# Mutating a nanobody against a Fido domain-containing protein

The target is a Fido domain-containing protein from the Terrabacteria group.

Target sequence: MPPMPIEQMIKDDLDKILNLNIDVIDVTIELLLYVMKKQLFLDGNKRTAVIIANHYLISHGGGIIVVPAELVSEYKKLLILYYEDRSDDIKLFLKNKCWINV

Starting nanobody: QVKLEESGGGSVQTGGSLRLTCAASGRTISGLSMGWFRQAPGKEREFVSGIFWSGSYTGYADSVKGRFTISRDNAKNTVDLQMNSLKPEDTAIYYCAANRDFASIYDEDDYDYWGQGTQVTVSS

All structures and binding outcomes here are computed predictions, and none has been measured.

## A103V

Nanobody A103, in CDR3, grazes target L20, I22 and E30. Is A103V predicted to strengthen or weaken binding?

To weaken it greatly. The mutant has no reliable modelled placement, perhaps because branched valine needs more room than alanine.

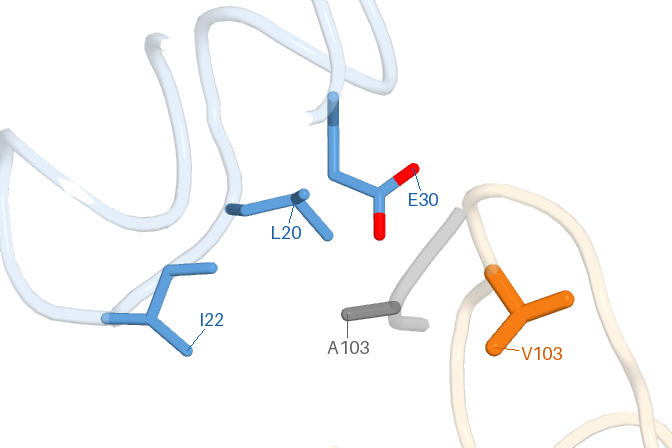
A103V near target L20, I22 and E30, with the old side chain gray, the new one orange and target residues blue. In every panel, a dashed line is a polar contact in that particular model; the text follows the consensus of the predictions, so the two can differ.

## R100E

In CDR3, R100 forms salt bridges with target D85 and D88, hydrogen-bonds to Y82 and K91, and lies near K37. Good or bad for predicted binding: R100E?

Very bad. No convincing complex emerges, probably because glutamate repels the aspartates that arginine attracts.

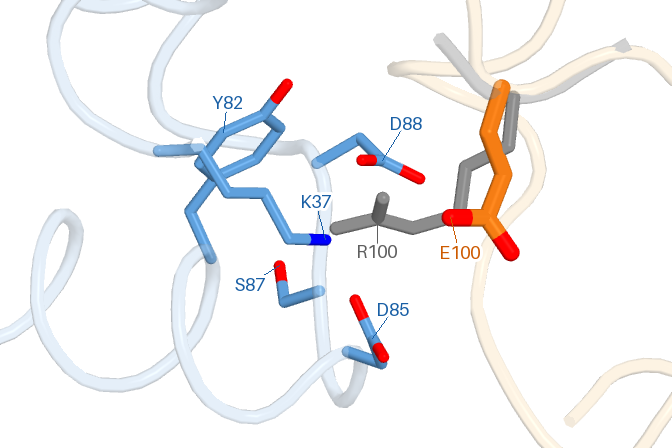
R100E overlaid on the earlier pose, near target K37, Y82, D85 and D88.

## F102I

F102 of CDR3 rests against target D13, K16, I17 and E30. Is modelled binding enhanced by F102I?

No, diminished. Isoleucine keeps the first three neighbours and trades target E30 for Y34, but may fill the site less well than a flat ring.

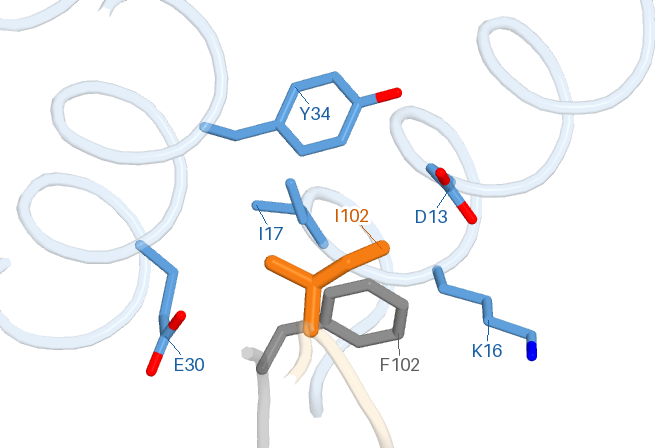
F102I among target D13, K16, I17, E30 and Y34.

## S30A/D110S

S30 in CDR1 hydrogen-bonds to target D89, while D110 in CDR3 pairs with target K16. Is S30A/D110S expected to bind worse than the running best?

Yes, far worse, with no dependable docking. Either missing polar partner could be responsible.

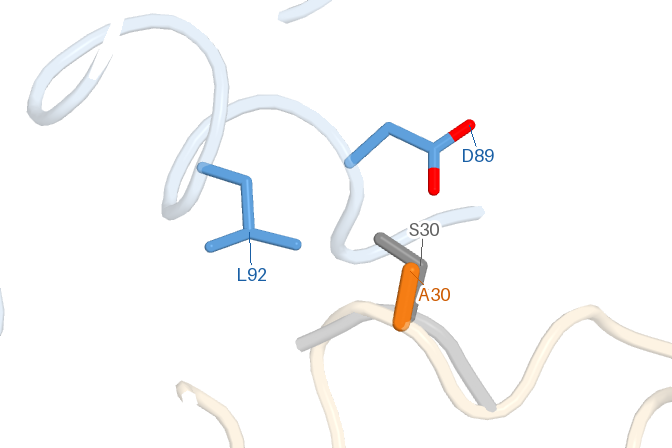
S30A overlaid on the earlier pose, near target D89 and L92.

## S54D

S54, in CDR2, hydrogen-bonds to target D26. Is S54D neutral for predicted binding?

No, it is highly detrimental. The nanobody's position becomes uncertain, plausibly because a negative charge now faces an aspartate.

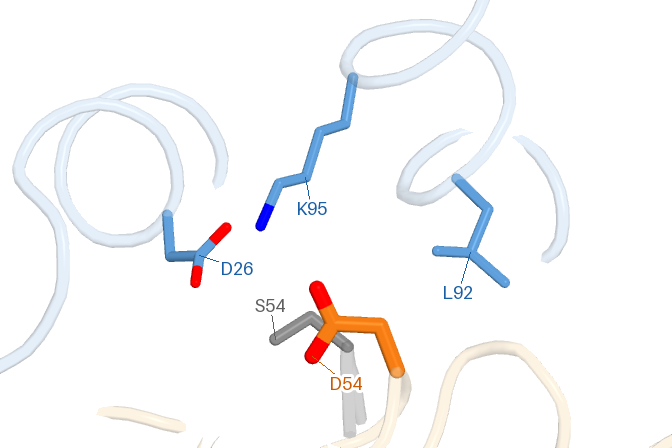
S54D overlaid on the earlier pose, near target D26, L92 and K95.

## R27S

R27 of CDR1 forms a salt bridge with target D88 and a hydrogen bond to the D85 backbone. Is R27S predicted to strengthen or weaken binding?

To weaken it sharply, leaving no trustworthy bound model. Short, uncharged serine presumably cannot hold this acidic loop.

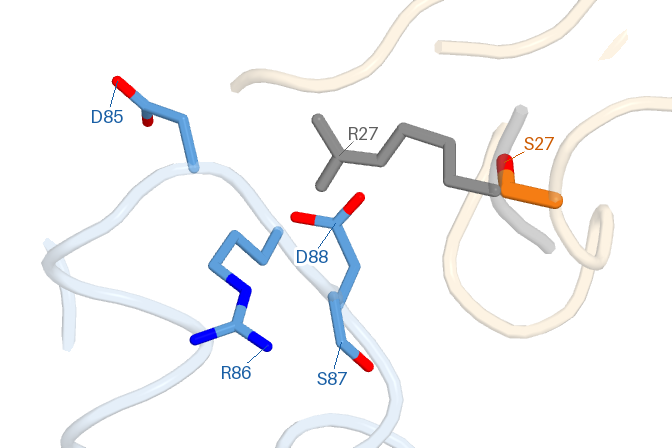
R27S beside target D85, R86, S87 and D88.

## Y57K

The running best is still the starting nanobody, whose CDR2 residue Y57 only brushes target I22. Good or bad for computed binding: Y57K?

Good, and this mutant becomes the running best. Lysine lies against target I22, where its flexible hydrocarbon stem may fit better than a rigid ring.

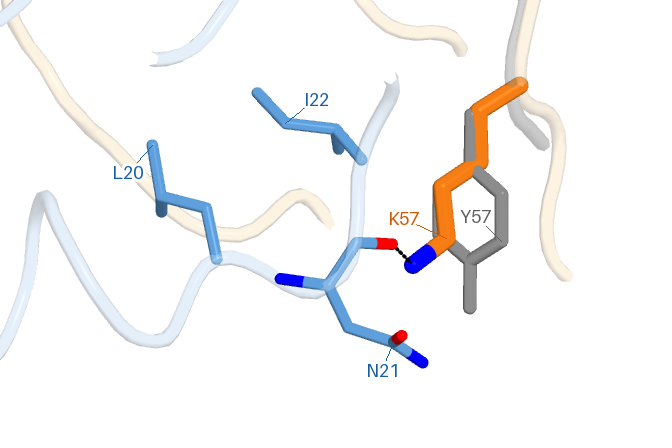
Y57K beside target L20, N21 and I22.

## A103V on the Y57K background

Nanobody A103 now skims only target L20. Does A103V enhance predicted binding here?

No, it diminishes it. Valine also skims that leucine, while nanobody F52 loses target D26 and gains L20, suggesting that the added bulk shifts the fit.

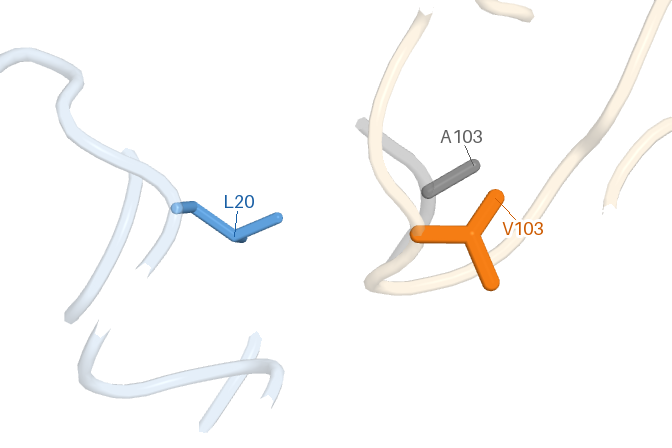
A103V next to target L20.

## F52S

F52, in CDR2, presses against target I22 and D26. Is F52S expected to bind worse than the running best?

No, better, so it is kept alongside Y57K. Serine makes no lasting target contact, but nanobody D101 gains a salt bridge with target K91. Removing the ring may let CDR3 settle more favorably.

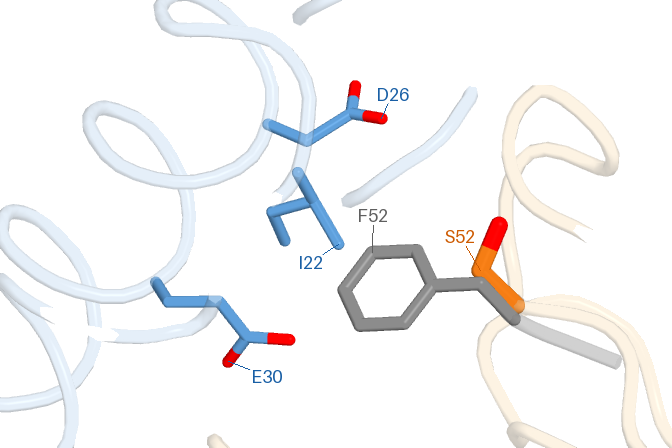
F52S near target I22, D26 and E30.

## A103V on the F52S/Y57K background

Here nanobody A103 lightly touches target K16 and L20. Is A103V neutral for modelled binding?

No, it is strongly detrimental. Valine just reaches target L20, and nanobody T28 gains a hydrogen bond to target D89. However, nanobody D101 loses its bonds to target Y82 and K91, along with an unfavorable approach to E30. The larger side chain may displace CDR3.

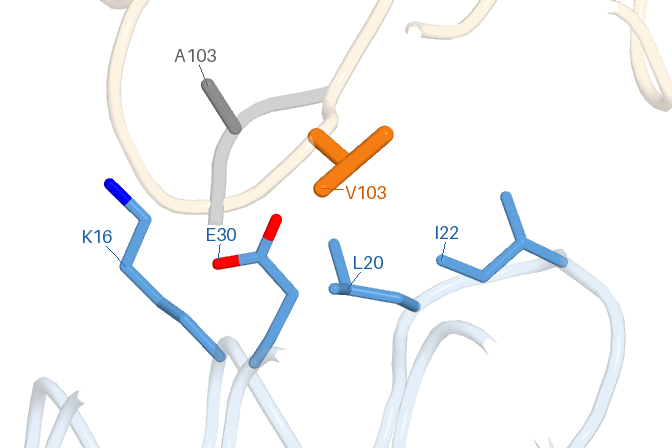
A103V among target K16, L20, I22 and E30.

## I105V

I105 in CDR3 has no persistent contact with the target. Is I105V predicted to strengthen or weaken binding?

To weaken it. Valine has no such contact either, yet nanobody D101 again loses its links to target Y82 and K91, suggesting an indirect effect on loop shape.

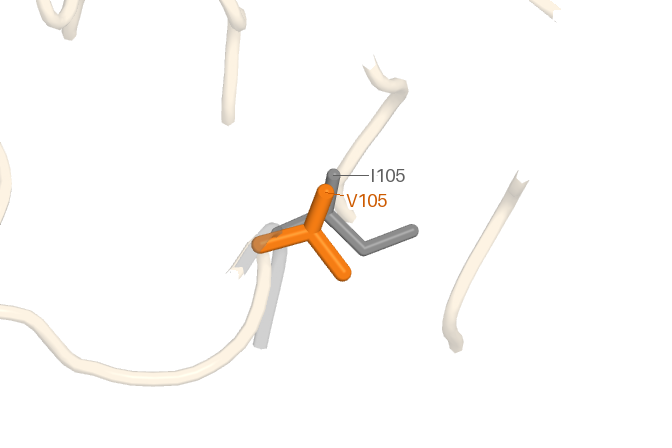
I105V, with no target residue close enough to draw.

## N99G/I105V

Neither N99 nor I105 of CDR3 consistently meets the target. Good or bad for predicted binding: N99G/I105V?

Good, and both mutations join the running best. Neither new residue engages the target, but salt bridges form from nanobody R27 to target D85 and from nanobody D101 to target K37. Nanobody G31 and R100 lose their backbone hydrogen bonds to target K91.

Glycine may let the loop adopt a new shape. Since I105V alone is unfavorable, the gain seems to need N99G, whether by itself or in partnership with valine.

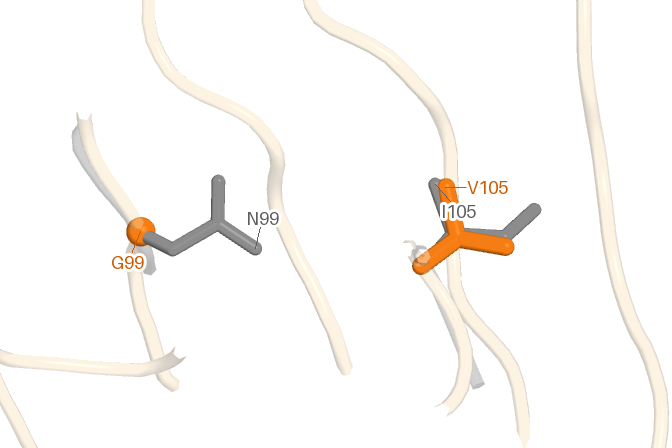
N99G/I105V, with no target residue close enough to draw.

## D110Q

D110 of CDR3 forms a salt bridge with target K16. Is computed binding enhanced by D110Q?

No, greatly diminished. Glutamine only grazes the lysine, and the newly gained salt bridges of nanobody R27 and D101 disappear, although the backbone bonds to target K91 return. The negative charge appears to anchor this part of the loop.

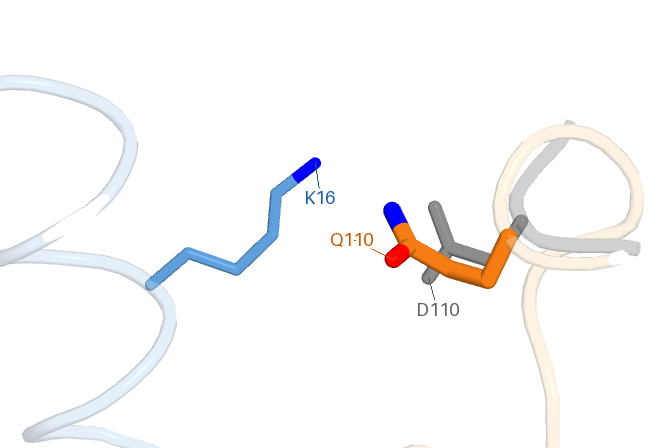
D110Q beside target K16.

## R100S/F102I

Within CDR3, R100 pairs with target D85 and D88. Nanobody F102 nestles against target D13, K16, I17 and Y34, with a backbone hydrogen bond to E30. Is R100S/F102I expected to bind worse than the running best?

Yes, much worse, and no credible complex results. Losing the charge and losing the ring may both contribute.

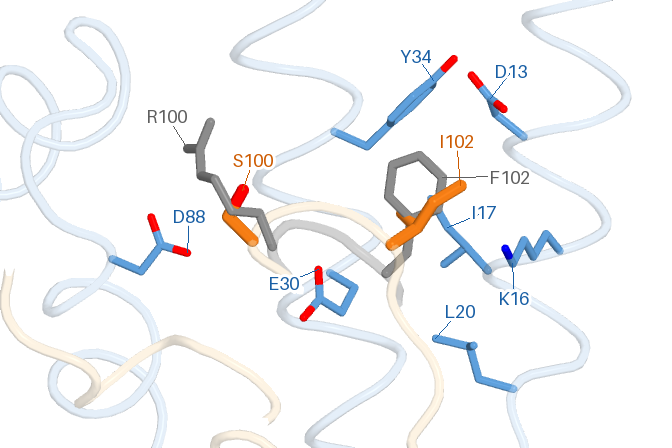
R100S/F102I with target D13, K16, I17, Y34 and D88.

## F102L

Nanobody F102 still sits against target D13, K16, I17 and Y34. Is F102L neutral for predicted binding?

No, it is detrimental. Leucine retains packing with target D13, I17 and Y34, but its backbone bonds to K16 instead of E30. Nanobody R27 also loses its salt bridge to target D85, among other shifts. As with isoleucine, hydrophobicity seems insufficient without the ring's size and shape.

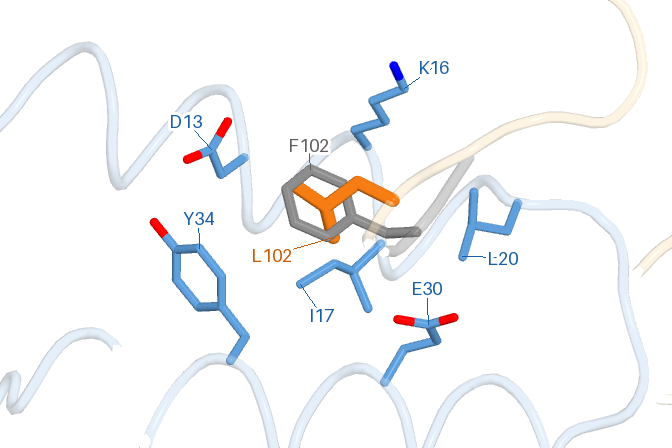
F102L among target D13, K16, I17, E30 and Y34.

## K57Y/A103V

K57 in CDR2 leans on target I22, and A103 in CDR3 brushes target L20. Is K57Y/A103V predicted to strengthen or weaken binding?

To weaken it severely, leaving the bound arrangement unresolved. The mutant undoes a favorable mutation and adds a repeatedly unfavorable one, so both probably matter.

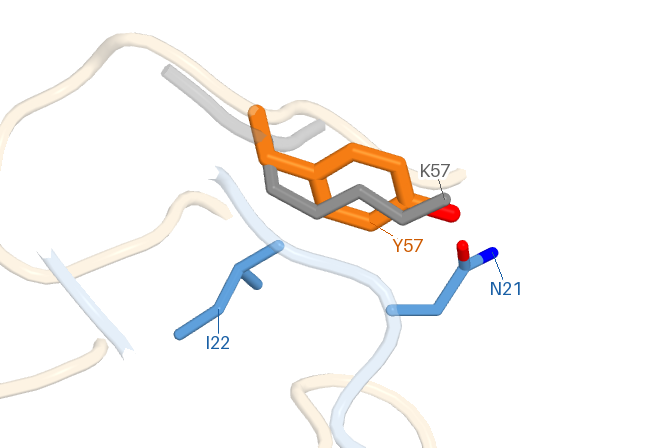
K57Y overlaid on the earlier pose, near target N21 and I22.

## L32F/R100L

L32 in CDR1 just reaches target D88, while R100 in CDR3 bridges target D85 and D88. Good or bad for modelled binding: L32F/R100L?

Very bad, with no reliable placement. Leucine cannot form arginine's salt bridges, and phenylalanine may crowd the acidic loop, but their effects cannot be separated.

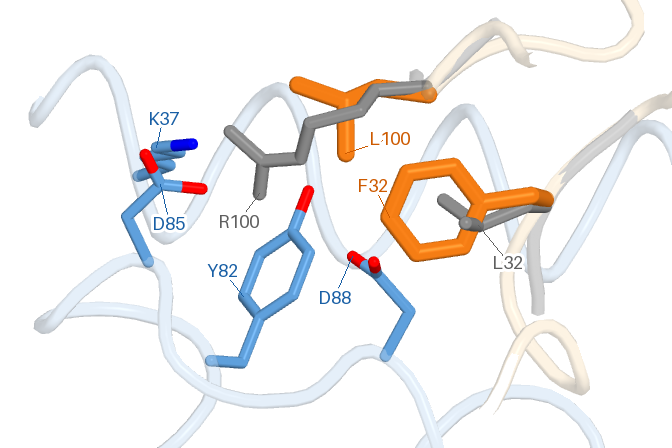
L32F/R100L overlaid on the earlier pose, near target K37, Y82, D85 and D88.

## F52S/Y57K/N99G/I105V

The best design overall carries these four mutations and is predicted to bind far better than the starting nanobody, in a confidently modelled complex.

Final nanobody: QVKLEESGGGSVQTGGSLRLTCAASGRTISGLSMGWFRQAPGKEREFVSGISWSGSKTGYADSVKGRFTISRDNAKNTVDLQMNSLKPEDTAIYYCAAGRDFASVYDEDDYDYWGQGTQVTVSS

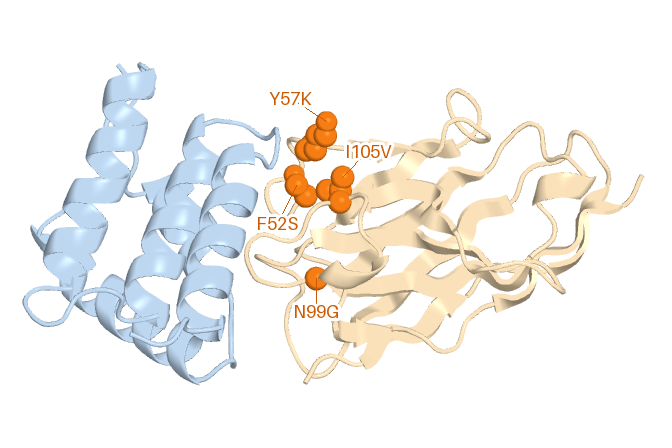
The whole final complex, with the target pale blue, the nanobody pale orange and the mutated side chains as orange spheres.

What does this target want from a binder?

The predictions favor complementary charges: nanobody R27 and R100 facing target D85 and D88, nanobody D101 facing target K37 and K91, and nanobody D110 facing target K16. They also favor aromatic F102 in CDR3 over isoleucine or leucine.

In the final model, nanobody S54 and S56 hydrogen-bond to target D26, and nanobody S30 to target D89, so small hydroxyl side chains appear to suit those sites. Nanobody W53 lies against target D26, I29, K91, L92 and K95, although no mutant tests it.

Elsewhere on the nanobody, the predictions prefer a small serine at 52, lysine at 57, and glycine at 99 together with valine at 105. They disfavor valine at 103, I105V alone, an acidic side chain at 54 or 100, and removing the charge at 27, 100 or 110.